Interviewer: The target is non-specific lipid-transfer protein 1 from Amaranthus hypochondriacus.

Target sequence: AVTCTVVTKALGPCMTYLKGTGATPPPANCCAGVRSLKAAAQTVADRRMACNCMKSAAQKTKSLNYKVAARLASQCGVRMSYSVSPNVNCNSVQ

Starting minibinder sequence: SREKFFAILRDFQDSDDILEFFVNIAPEFPELTKGYPNIDNMTEDEALDILVDNFDAIVKKFPPLTEEEKELVEEVKRKLEERRRNR

Predicted structure:
């Protein structure tokens, strides 16, 4: 099952990138974490939990660059059906 | 290491994220997860309790503190204790 600890561990390598400008690609270990999180989120409940965890983290992180966060999955070559933001409706995630 | 520890404290000032703080600090102080075979199921409340109960002991490993380090430590301690008090 996906928990917020799992999400935090997977996306930890991305945090410096997410606080930057996005001028360079995400680090390889960041993208490995993104792929691992997508692979772990196998059910609708898992994907909604991951969404809620990322939403909560976004609300807590003052220096997060939301434009960079929105592009992270695509920059890592990973398709996701929702973006990370403090306003996302995680109940609509499929 | 001293540098890594204080970098983690500075990140917590920015994020105020208990799980992020715990996930980053736990590898530096393995004693914090003694008795937890898998931290993937650790909740924010459990992590917060561990951090509050152990923060002074962790800081004690790095004397002497500069004035900036003292201020950072006091701010982080205050934030952690306030979070536990308010939940």
């Amino acid at each position: 099952a996906v928990t917020c600890t799992v999400v935090t561990k997977a996306l930890g390598p991305c945090m410096t990138y997410l606080k930057g400008t996005g001028a360079t690609p995400p680090p390889a270990n960041c993208c490995a974490g993104v792929r691992s999180l997508k692979a772990a989120a196998q059910t609708v409940a898992d994907r909604r939990m991951a969404c809620n965890c990322m939403k909560s983290a976004a609300q807590k992180t003052k220096s997060l660059n939301y434009k960079v966060a929105a592009r992270l999955a695509s920059q890592c070559g990973v398709r996701m059906s929702y973006s990370v933001s403090p306003n996302v409706n995680c109940n609509s995630v499929q | 290491s001293r540098e890594k520890f204080f970098a983690i404290l500075r990140d917590f000032q920015d994020s105020d994220d208990i799980l992020e703080f715990f996930v980053n600090i736990a590898p530096e102080f393995p004693e914090l997860t003694k008795g937890y075979p898998n931290i993937d199921n650790m909740t924010e409340d459990e992590a917060l309790d561990i951090l509050v109960d152990n923060f002074d002991a962790i800081v004690k490993k790095f004397p002497p503190l500069t004035e900036e380090e003292k201020e950072l430590v006091e701010e982080v301690k205050r934030k952690l204790e306030e979070r536990r008090r308010n939940r």

Designer: Every structure and binding outcome here is a computer prediction, not a measurement.

Interviewer: What happens with M to Q at position 42 of the binder?

Designer: M42 sits in a loop, its backbone hydrogen-bonded to the target's T5. The substitution is predicted to impair binding, and the mutant has no reliable placement on the target. Glutamine has the same backbone, so that bond alone doesn't explain the result.

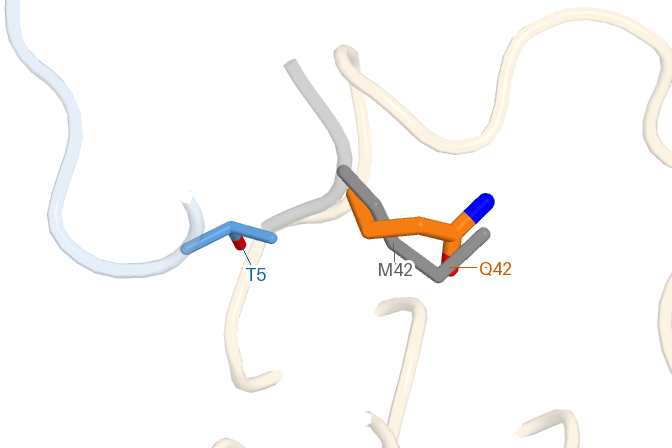
M to Q at position 42, laid onto the earlier pose near T5, with the old side chain gray, the new one orange and target residues blue. Here and below, any dashes link polar atoms that lie close in one sampled model; the text counts only contacts that most of the models share.

Interviewer: And S to Y at position 15?

Designer: This loop serine rests against the target's T61. With tyrosine, the modelled interaction gets weaker and the docking becomes uncertain. A large, rigid ring may be hard to fit there.

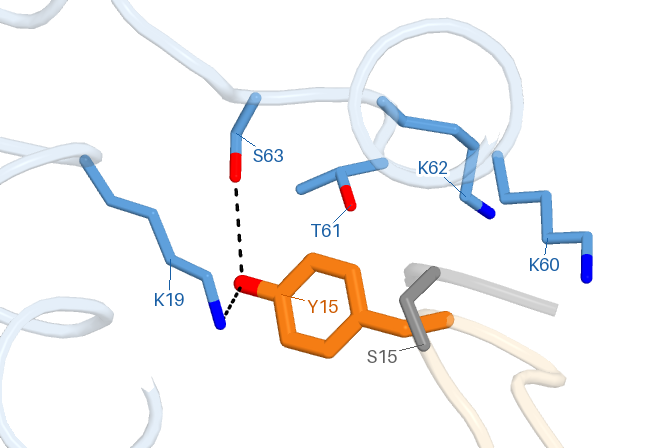
S to Y at position 15, with target K19 and K60 through S63.

Interviewer: Next door, what about D to T at position 14?

Designer: From the same loop, D14 forms a salt bridge with the target's K19 and a hydrogen bond to its S63. Threonine is expected to hurt. No dependable pose emerges, plausibly because a neutral side chain cannot keep the charge pairing this design uses.

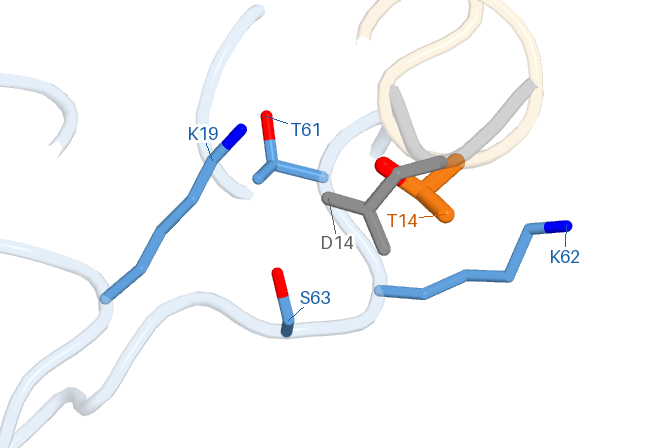
D to T at position 14, overlaid on the earlier pose beside target K19, T61, K62 and S63.

Interviewer: How does D to E at position 16 fare?

Designer: D16, also in that loop, only grazes the target's K60. The modelled interaction weakens, leaving the binder's placement in doubt. The charge is unchanged, so aspartate's shorter length may suit the loop's shape, though such a faint contact explains little.

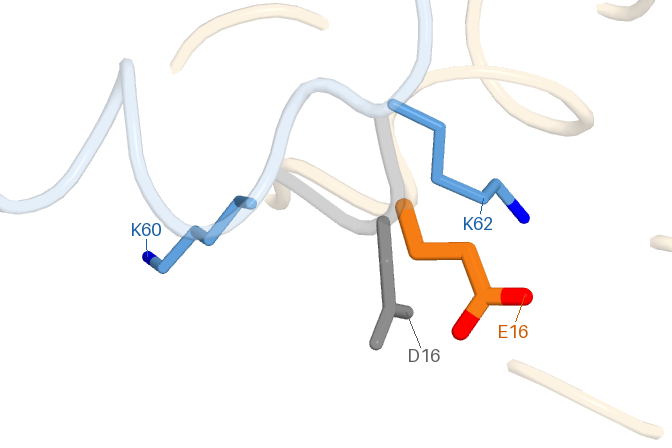
D to E at position 16, with target K60 and K62.

Interviewer: What does D to Y at position 17 do?

Designer: The loop aspartate lies against the target's K60. Tyrosine is predicted to improve binding, and this mutant becomes the best design so far. Y17 hydrogen-bonds to the target's T8 and packs against T8, A57 and K60, so it probably helps by combining a broad ring with a polar tip.

Elsewhere, the binder's D16 gains a backbone-to-backbone hydrogen bond with target K60, and its E20 settles against target M15. In exchange, binder Q13 loses its backbone bond to target K62, and binder D14 loses its links to K19 and S63.

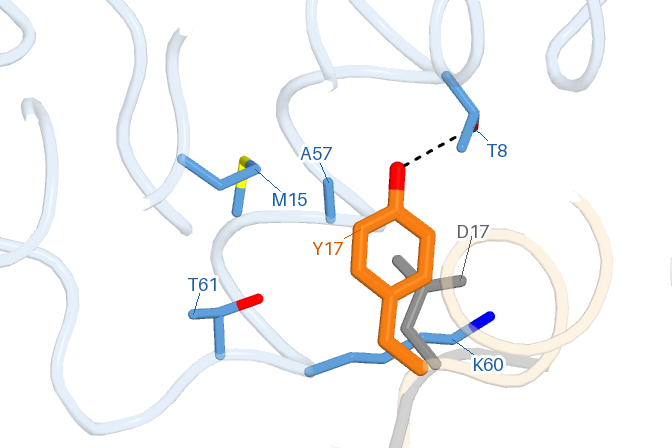
D to Y at position 17, with target T8, M15, A57, K60 and T61.

Interviewer: With Y17 in place, take D to A at position 16, L to H at position 19 and D to S at position 40 together.

Designer: D16 has that backbone bond, and L19, in the binder's second helix, packs against the target's C4. Loop residue D40 bonds through its backbone to target T3, touches V6 and forms a salt bridge with K9. The combination is expected to hurt badly, and it yields no credible pose. Lost charges or poorer packing could be responsible, but no single substitution can be blamed.

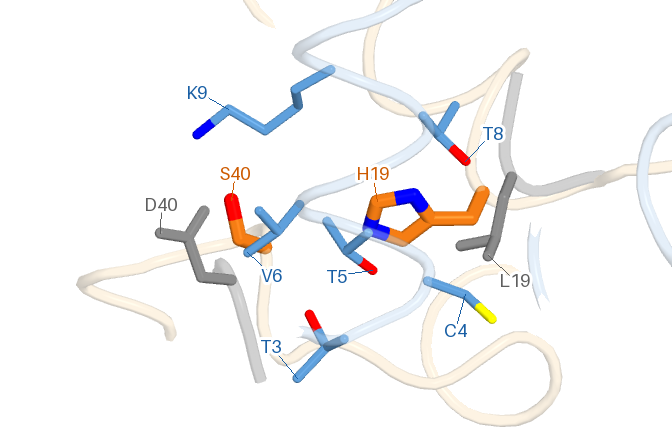
D to S at position 40 and L to H at position 19, overlaid on the earlier pose with target T3 through V6, T8 and K9.

Interviewer: And L to K at position 19 alone?

Designer: Again the leucine starts against the target's C4. The modelled interaction gets much weaker, with no settled arrangement of the two proteins. Lysine likely brings an unwelcome charge to a spot suited to nonpolar packing.

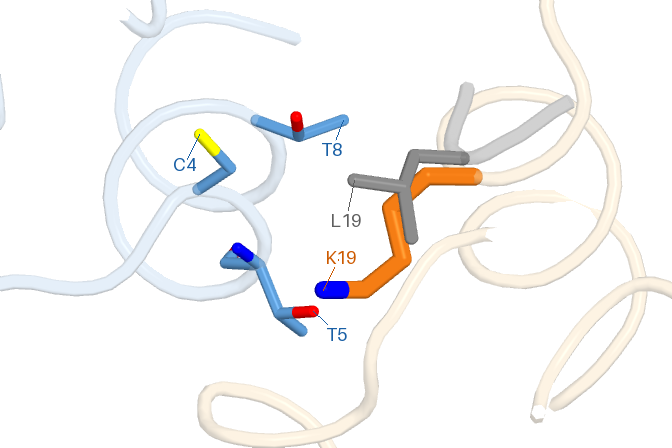
L to K at position 19, overlaid on the earlier pose near target C4, T5 and T8.

Interviewer: What about V to D at position 23, D to E at position 40 and M to F at position 42?

Designer: V23, in the second helix, packs against the target's T8 and K9. D40 holds target T3, V6 and K9, and M42 has its backbone bond to T5. Together the substitutions are predicted to impair binding severely, and the complex is poorly defined. Burying a charge at position 23 could be costly, but either loop change might matter as much.

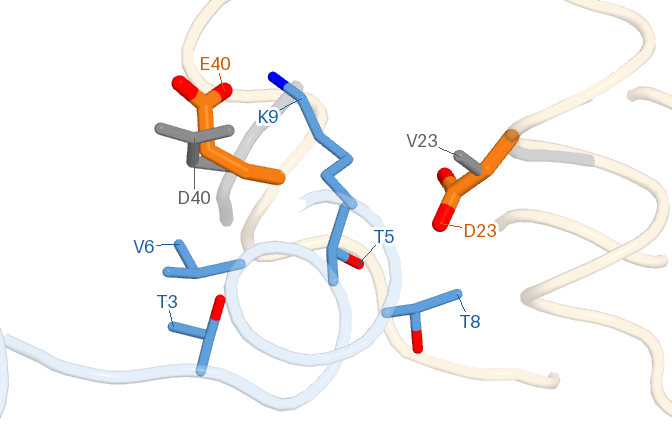
V to D at position 23 and D to E at position 40, overlaid on the earlier pose with target T3, T5, V6, T8 and K9.

Interviewer: What follows from Y to F at position 17?

Designer: Y17 lies against the target's T8, A57 and K60 and hydrogen-bonds to T8. Phenylalanine is expected to hurt greatly, and the binder finds no convincing position. Only the hydroxyl is removed, which suggests that the ring needs its bond to T8.

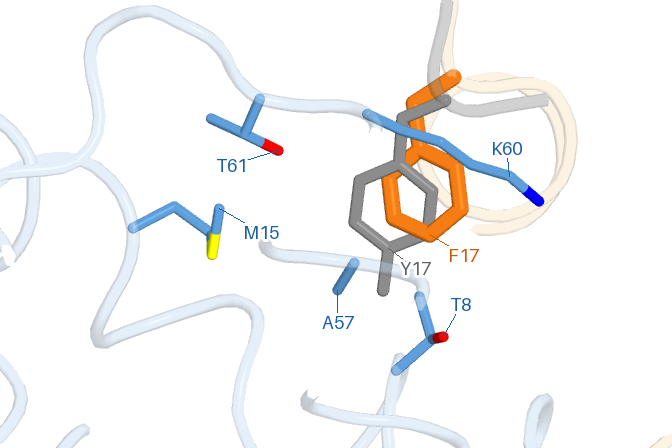
Y to F at position 17, overlaid on the earlier pose with target T8, M15, A57, K60 and T61.

Interviewer: And L to N at position 19?

Designer: This replaces the leucine touching target C4. The modelled interaction becomes far weaker, without a trustworthy pose. Asparagine is uncharged, so charge cannot be the whole story here; leucine's own nonpolar shape seems to matter.

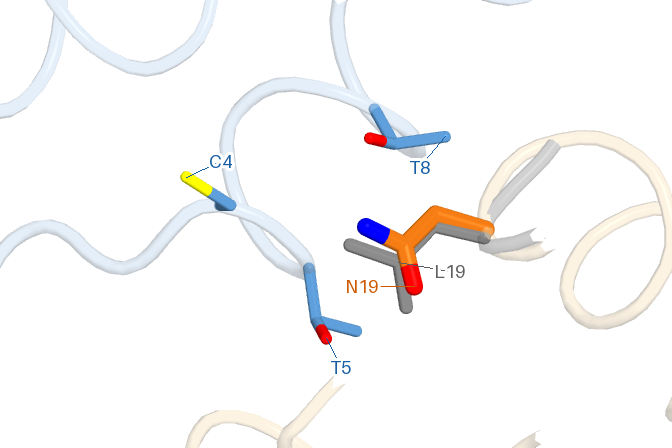
L to N at position 19, overlaid on the earlier pose near target C4, T5 and T8.

Interviewer: How about V to F at position 23?

Designer: The valine meets the target's T8 and K9. With phenylalanine the modelled interaction gets stronger, making this the best design so far. F23 packs against target T5 and K9. Meanwhile binder Y17 reaches target M15, binder L19 reaches T8, and binder E20 forms a salt bridge with K19. The gain may come partly from the helix seating differently.

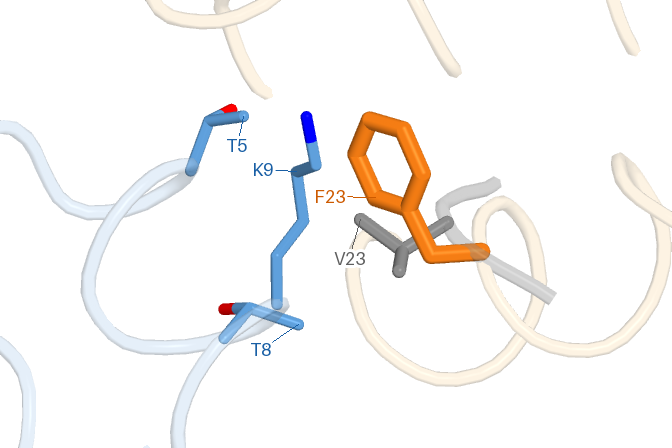
V to F at position 23, with target T5, T8 and K9.

Interviewer: Building on Y17 and F23, what does D to E at position 11 do?

Designer: D11, in the first helix, has no lasting contact with the target. Predicted binding is essentially unchanged, so the substitution is not kept. The longer E11 does form a salt bridge with target K19, but that lysine already pairs with the binder's E20, so another partner may add little.

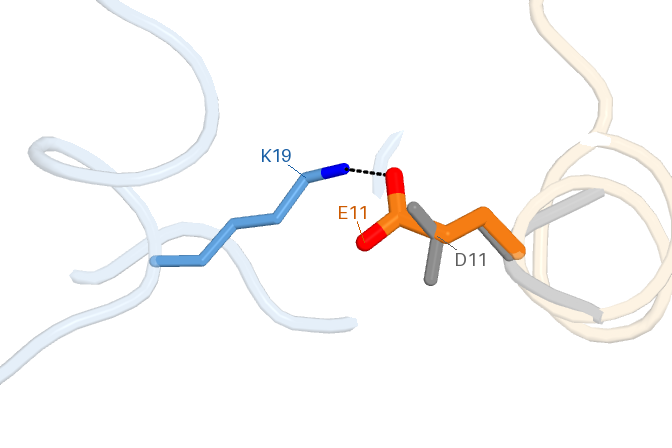
D to E at position 11, with target K19.

Interviewer: And M to S at position 42?

Designer: M42 still makes its backbone bond to target T5. Serine is predicted to impair binding sharply, and the docking is unreliable. As with glutamine, the contact doesn't explain it, though methionine's nonpolar side chain might support the loop that presents this backbone.

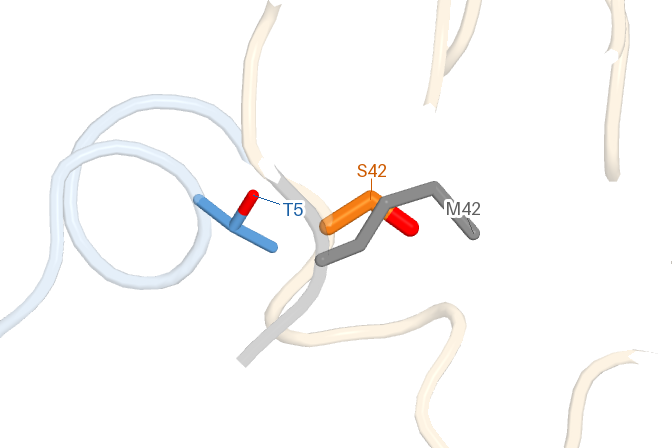
M to S at position 42, overlaid on the earlier pose near target T5.

Interviewer: What happens with S to E at position 15?

Designer: In this design the serine just brushes the target's K60. Glutamate is expected to help, and the mutant takes over as the best design so far. E15 packs against target T61 and hydrogen-bonds to S63 and the backbone of K62. Unlike the earlier tyrosine, it is flexible and acidic, which probably suits this polar, lysine-bearing loop.

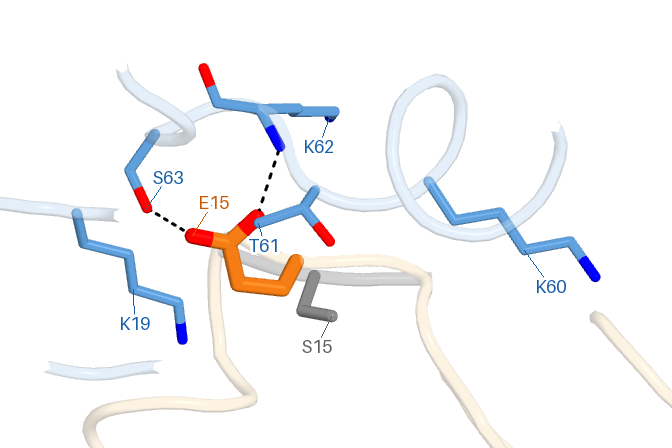
S to E at position 15, with target K19 and K60 through S63.

Interviewer: With E15 carried forward, how does E to W at position 20 fare?

Designer: E20, in the second helix, touches the target's M15 and pairs with its K19. The modelled interaction gets much weaker, and no clear pose remains. The salt bridge is given up, and in this particular background the bulky ring may not settle well enough to compensate.

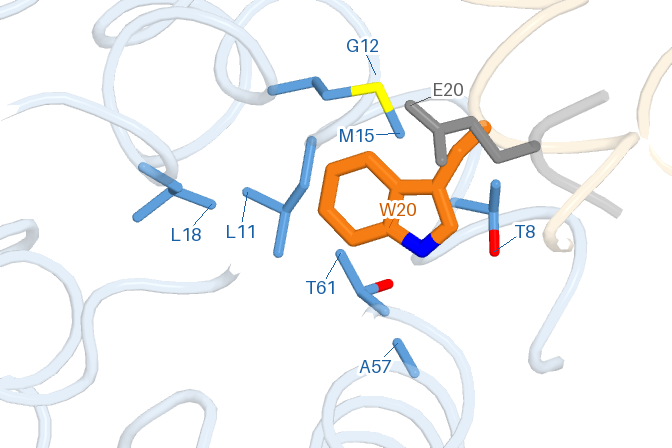
E to W at position 20, with target T8, L11, G12, M15, L18, A57 and T61.

Interviewer: And L to I at position 19?

Designer: L19 now packs against the target's C4 and T8. Even this swap is expected to hurt badly, leaving the placement unresolved. Isoleucine is similarly nonpolar but branches closer to the backbone. Alongside lysine and asparagine, it points to a need for leucine's particular shape.

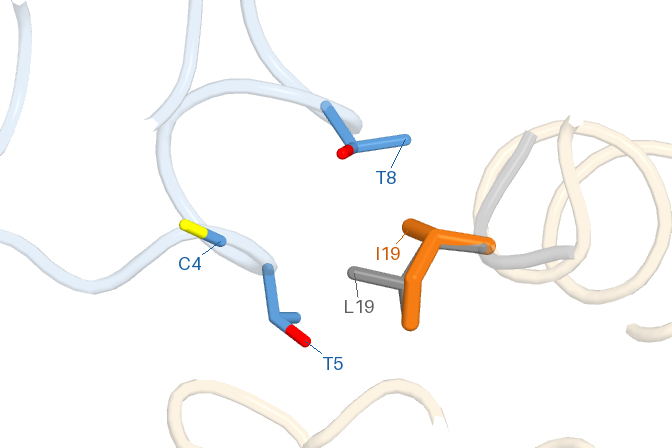
L to I at position 19, overlaid on the earlier pose near target C4, T5 and T8.

Interviewer: Take D to E at position 11, F to V at position 23 and K to R at position 61.

Designer: F23 lies against the target's T5 and K9, while the binder's D11 and its third-helix K61 have no persistent target contacts. The set is predicted to impair binding heavily, with no dependable complex. Undoing the earlier phenylalanine gain could contribute, but the effects can't be separated.

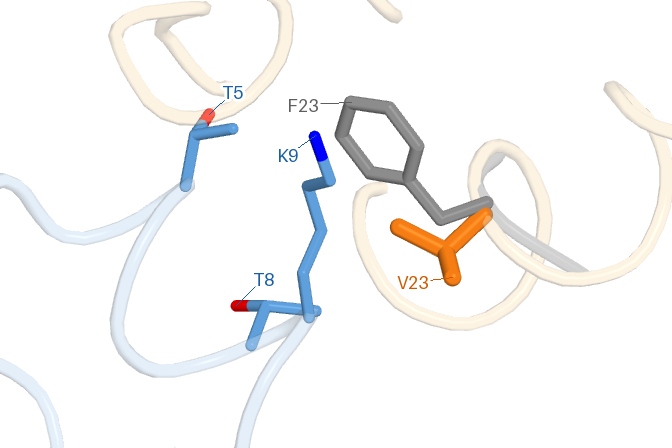
F to V at position 23, overlaid on the earlier pose with target T5, T8 and K9.

Interviewer: What about D to E at position 14, E to P at position 15 and F to M at position 23?

Designer: D14 now only skims the target's K62. E15 engages target T61, K62 and S63, and F23 rests on T5 and K9. The modelled interaction weakens drastically and the pose is uncertain. Proline cannot make glutamate's side-chain hydrogen bonds and restricts the loop, although the other substitutions may share the blame.

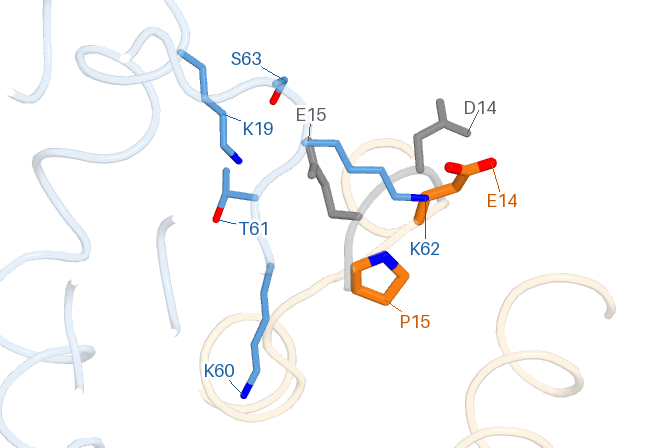
D to E at position 14 and E to P at position 15, overlaid on the earlier pose with target K19 and K60 through S63.

Interviewer: And D to E at position 11, E to W at position 20 and F to V at position 23?

Designer: Beforehand, D11 has no steady partner, E20 contacts the target's M15 and K19, and F23 contacts its T5 and K9. This combination is predicted to improve binding and becomes the best design so far.

E11 packs against target M15 and T16, hydrogen-bonds to T16, and holds K19 through a salt bridge and a backbone hydrogen bond. W20 covers target G12 and M15 and bonds to the G12 backbone, while V23 returns to T8 and K9. Binder E15 also pairs with target K19, and binder I39 gains contact with T5.

Perhaps valine leaves room for tryptophan to settle over the tiny glycine, while E11 and E15 replace the charge pairing of E20. Tryptophan alone was expected to hurt, so the credit belongs to the combination.

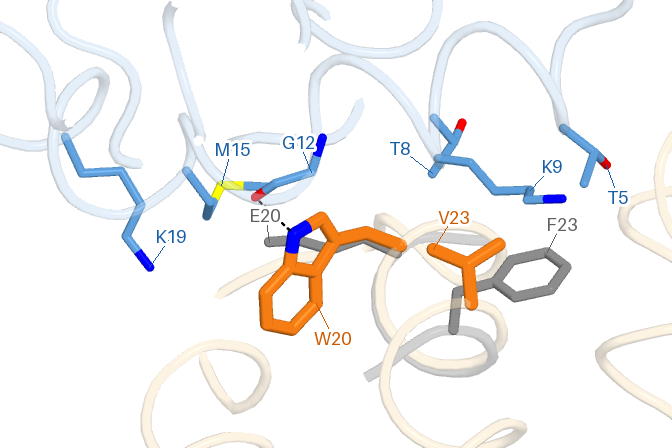
E to W at position 20 and F to V at position 23, with target T5, T8, K9, G12, M15 and K19.

Interviewer: Which design is best overall?

Designer: That one, with a confidently modelled interface and predicted binding far stronger than at the start. It carries E11, E15, Y17 and W20, with the original valine back at position 23.

Final sequence: SREKFFAILREFQDEDYILWFFVNIAPEFPELTKGYPNIDNMTEDEALDILVDNFDAIVKKFPPLTEEEKELVEEVKRKLEERRRNR

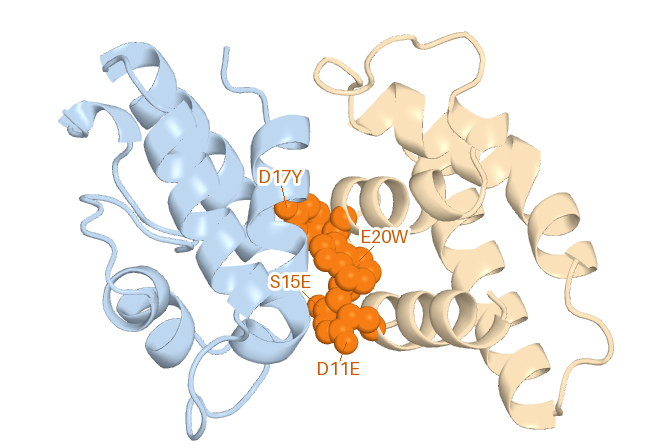
The whole final complex, with the target pale blue, the binder pale orange and side chains that differ from the start as orange spheres.

Interviewer: So what does this target want from a binder?

Designer: The predictions favor close packing along the target's helical surface from C4 to M15, with acidic residues meeting the surrounding lysines. At the center, they favor tyrosine at binder position 17, its hydroxyl bonded to target T8, and leucine at position 19 against C4 and T8. Positions 20 and 23 seem coupled: glutamate goes with phenylalanine, while tryptophan over target G12 and M15 is favored alongside V23 and E11.

Around that center, the binder's E11 and E15 pair with target K19, and E15 also bonds to the K62 and S63 loop. Binder D16 holds the backbone of target K60 and pairs with K62, while binder E44 pairs with K60. At the other edge, binder I39 packs against target T5 and K9, D40 pairs with K9, and M42 bonds through its backbone to T5.

The predictions argue against removing the Y17 hydroxyl, replacing L19, putting tyrosine at position 15, or swapping M42 for a polar residue. They also caution against lengthening D16, and against adding W20 without the substitutions that accompany it.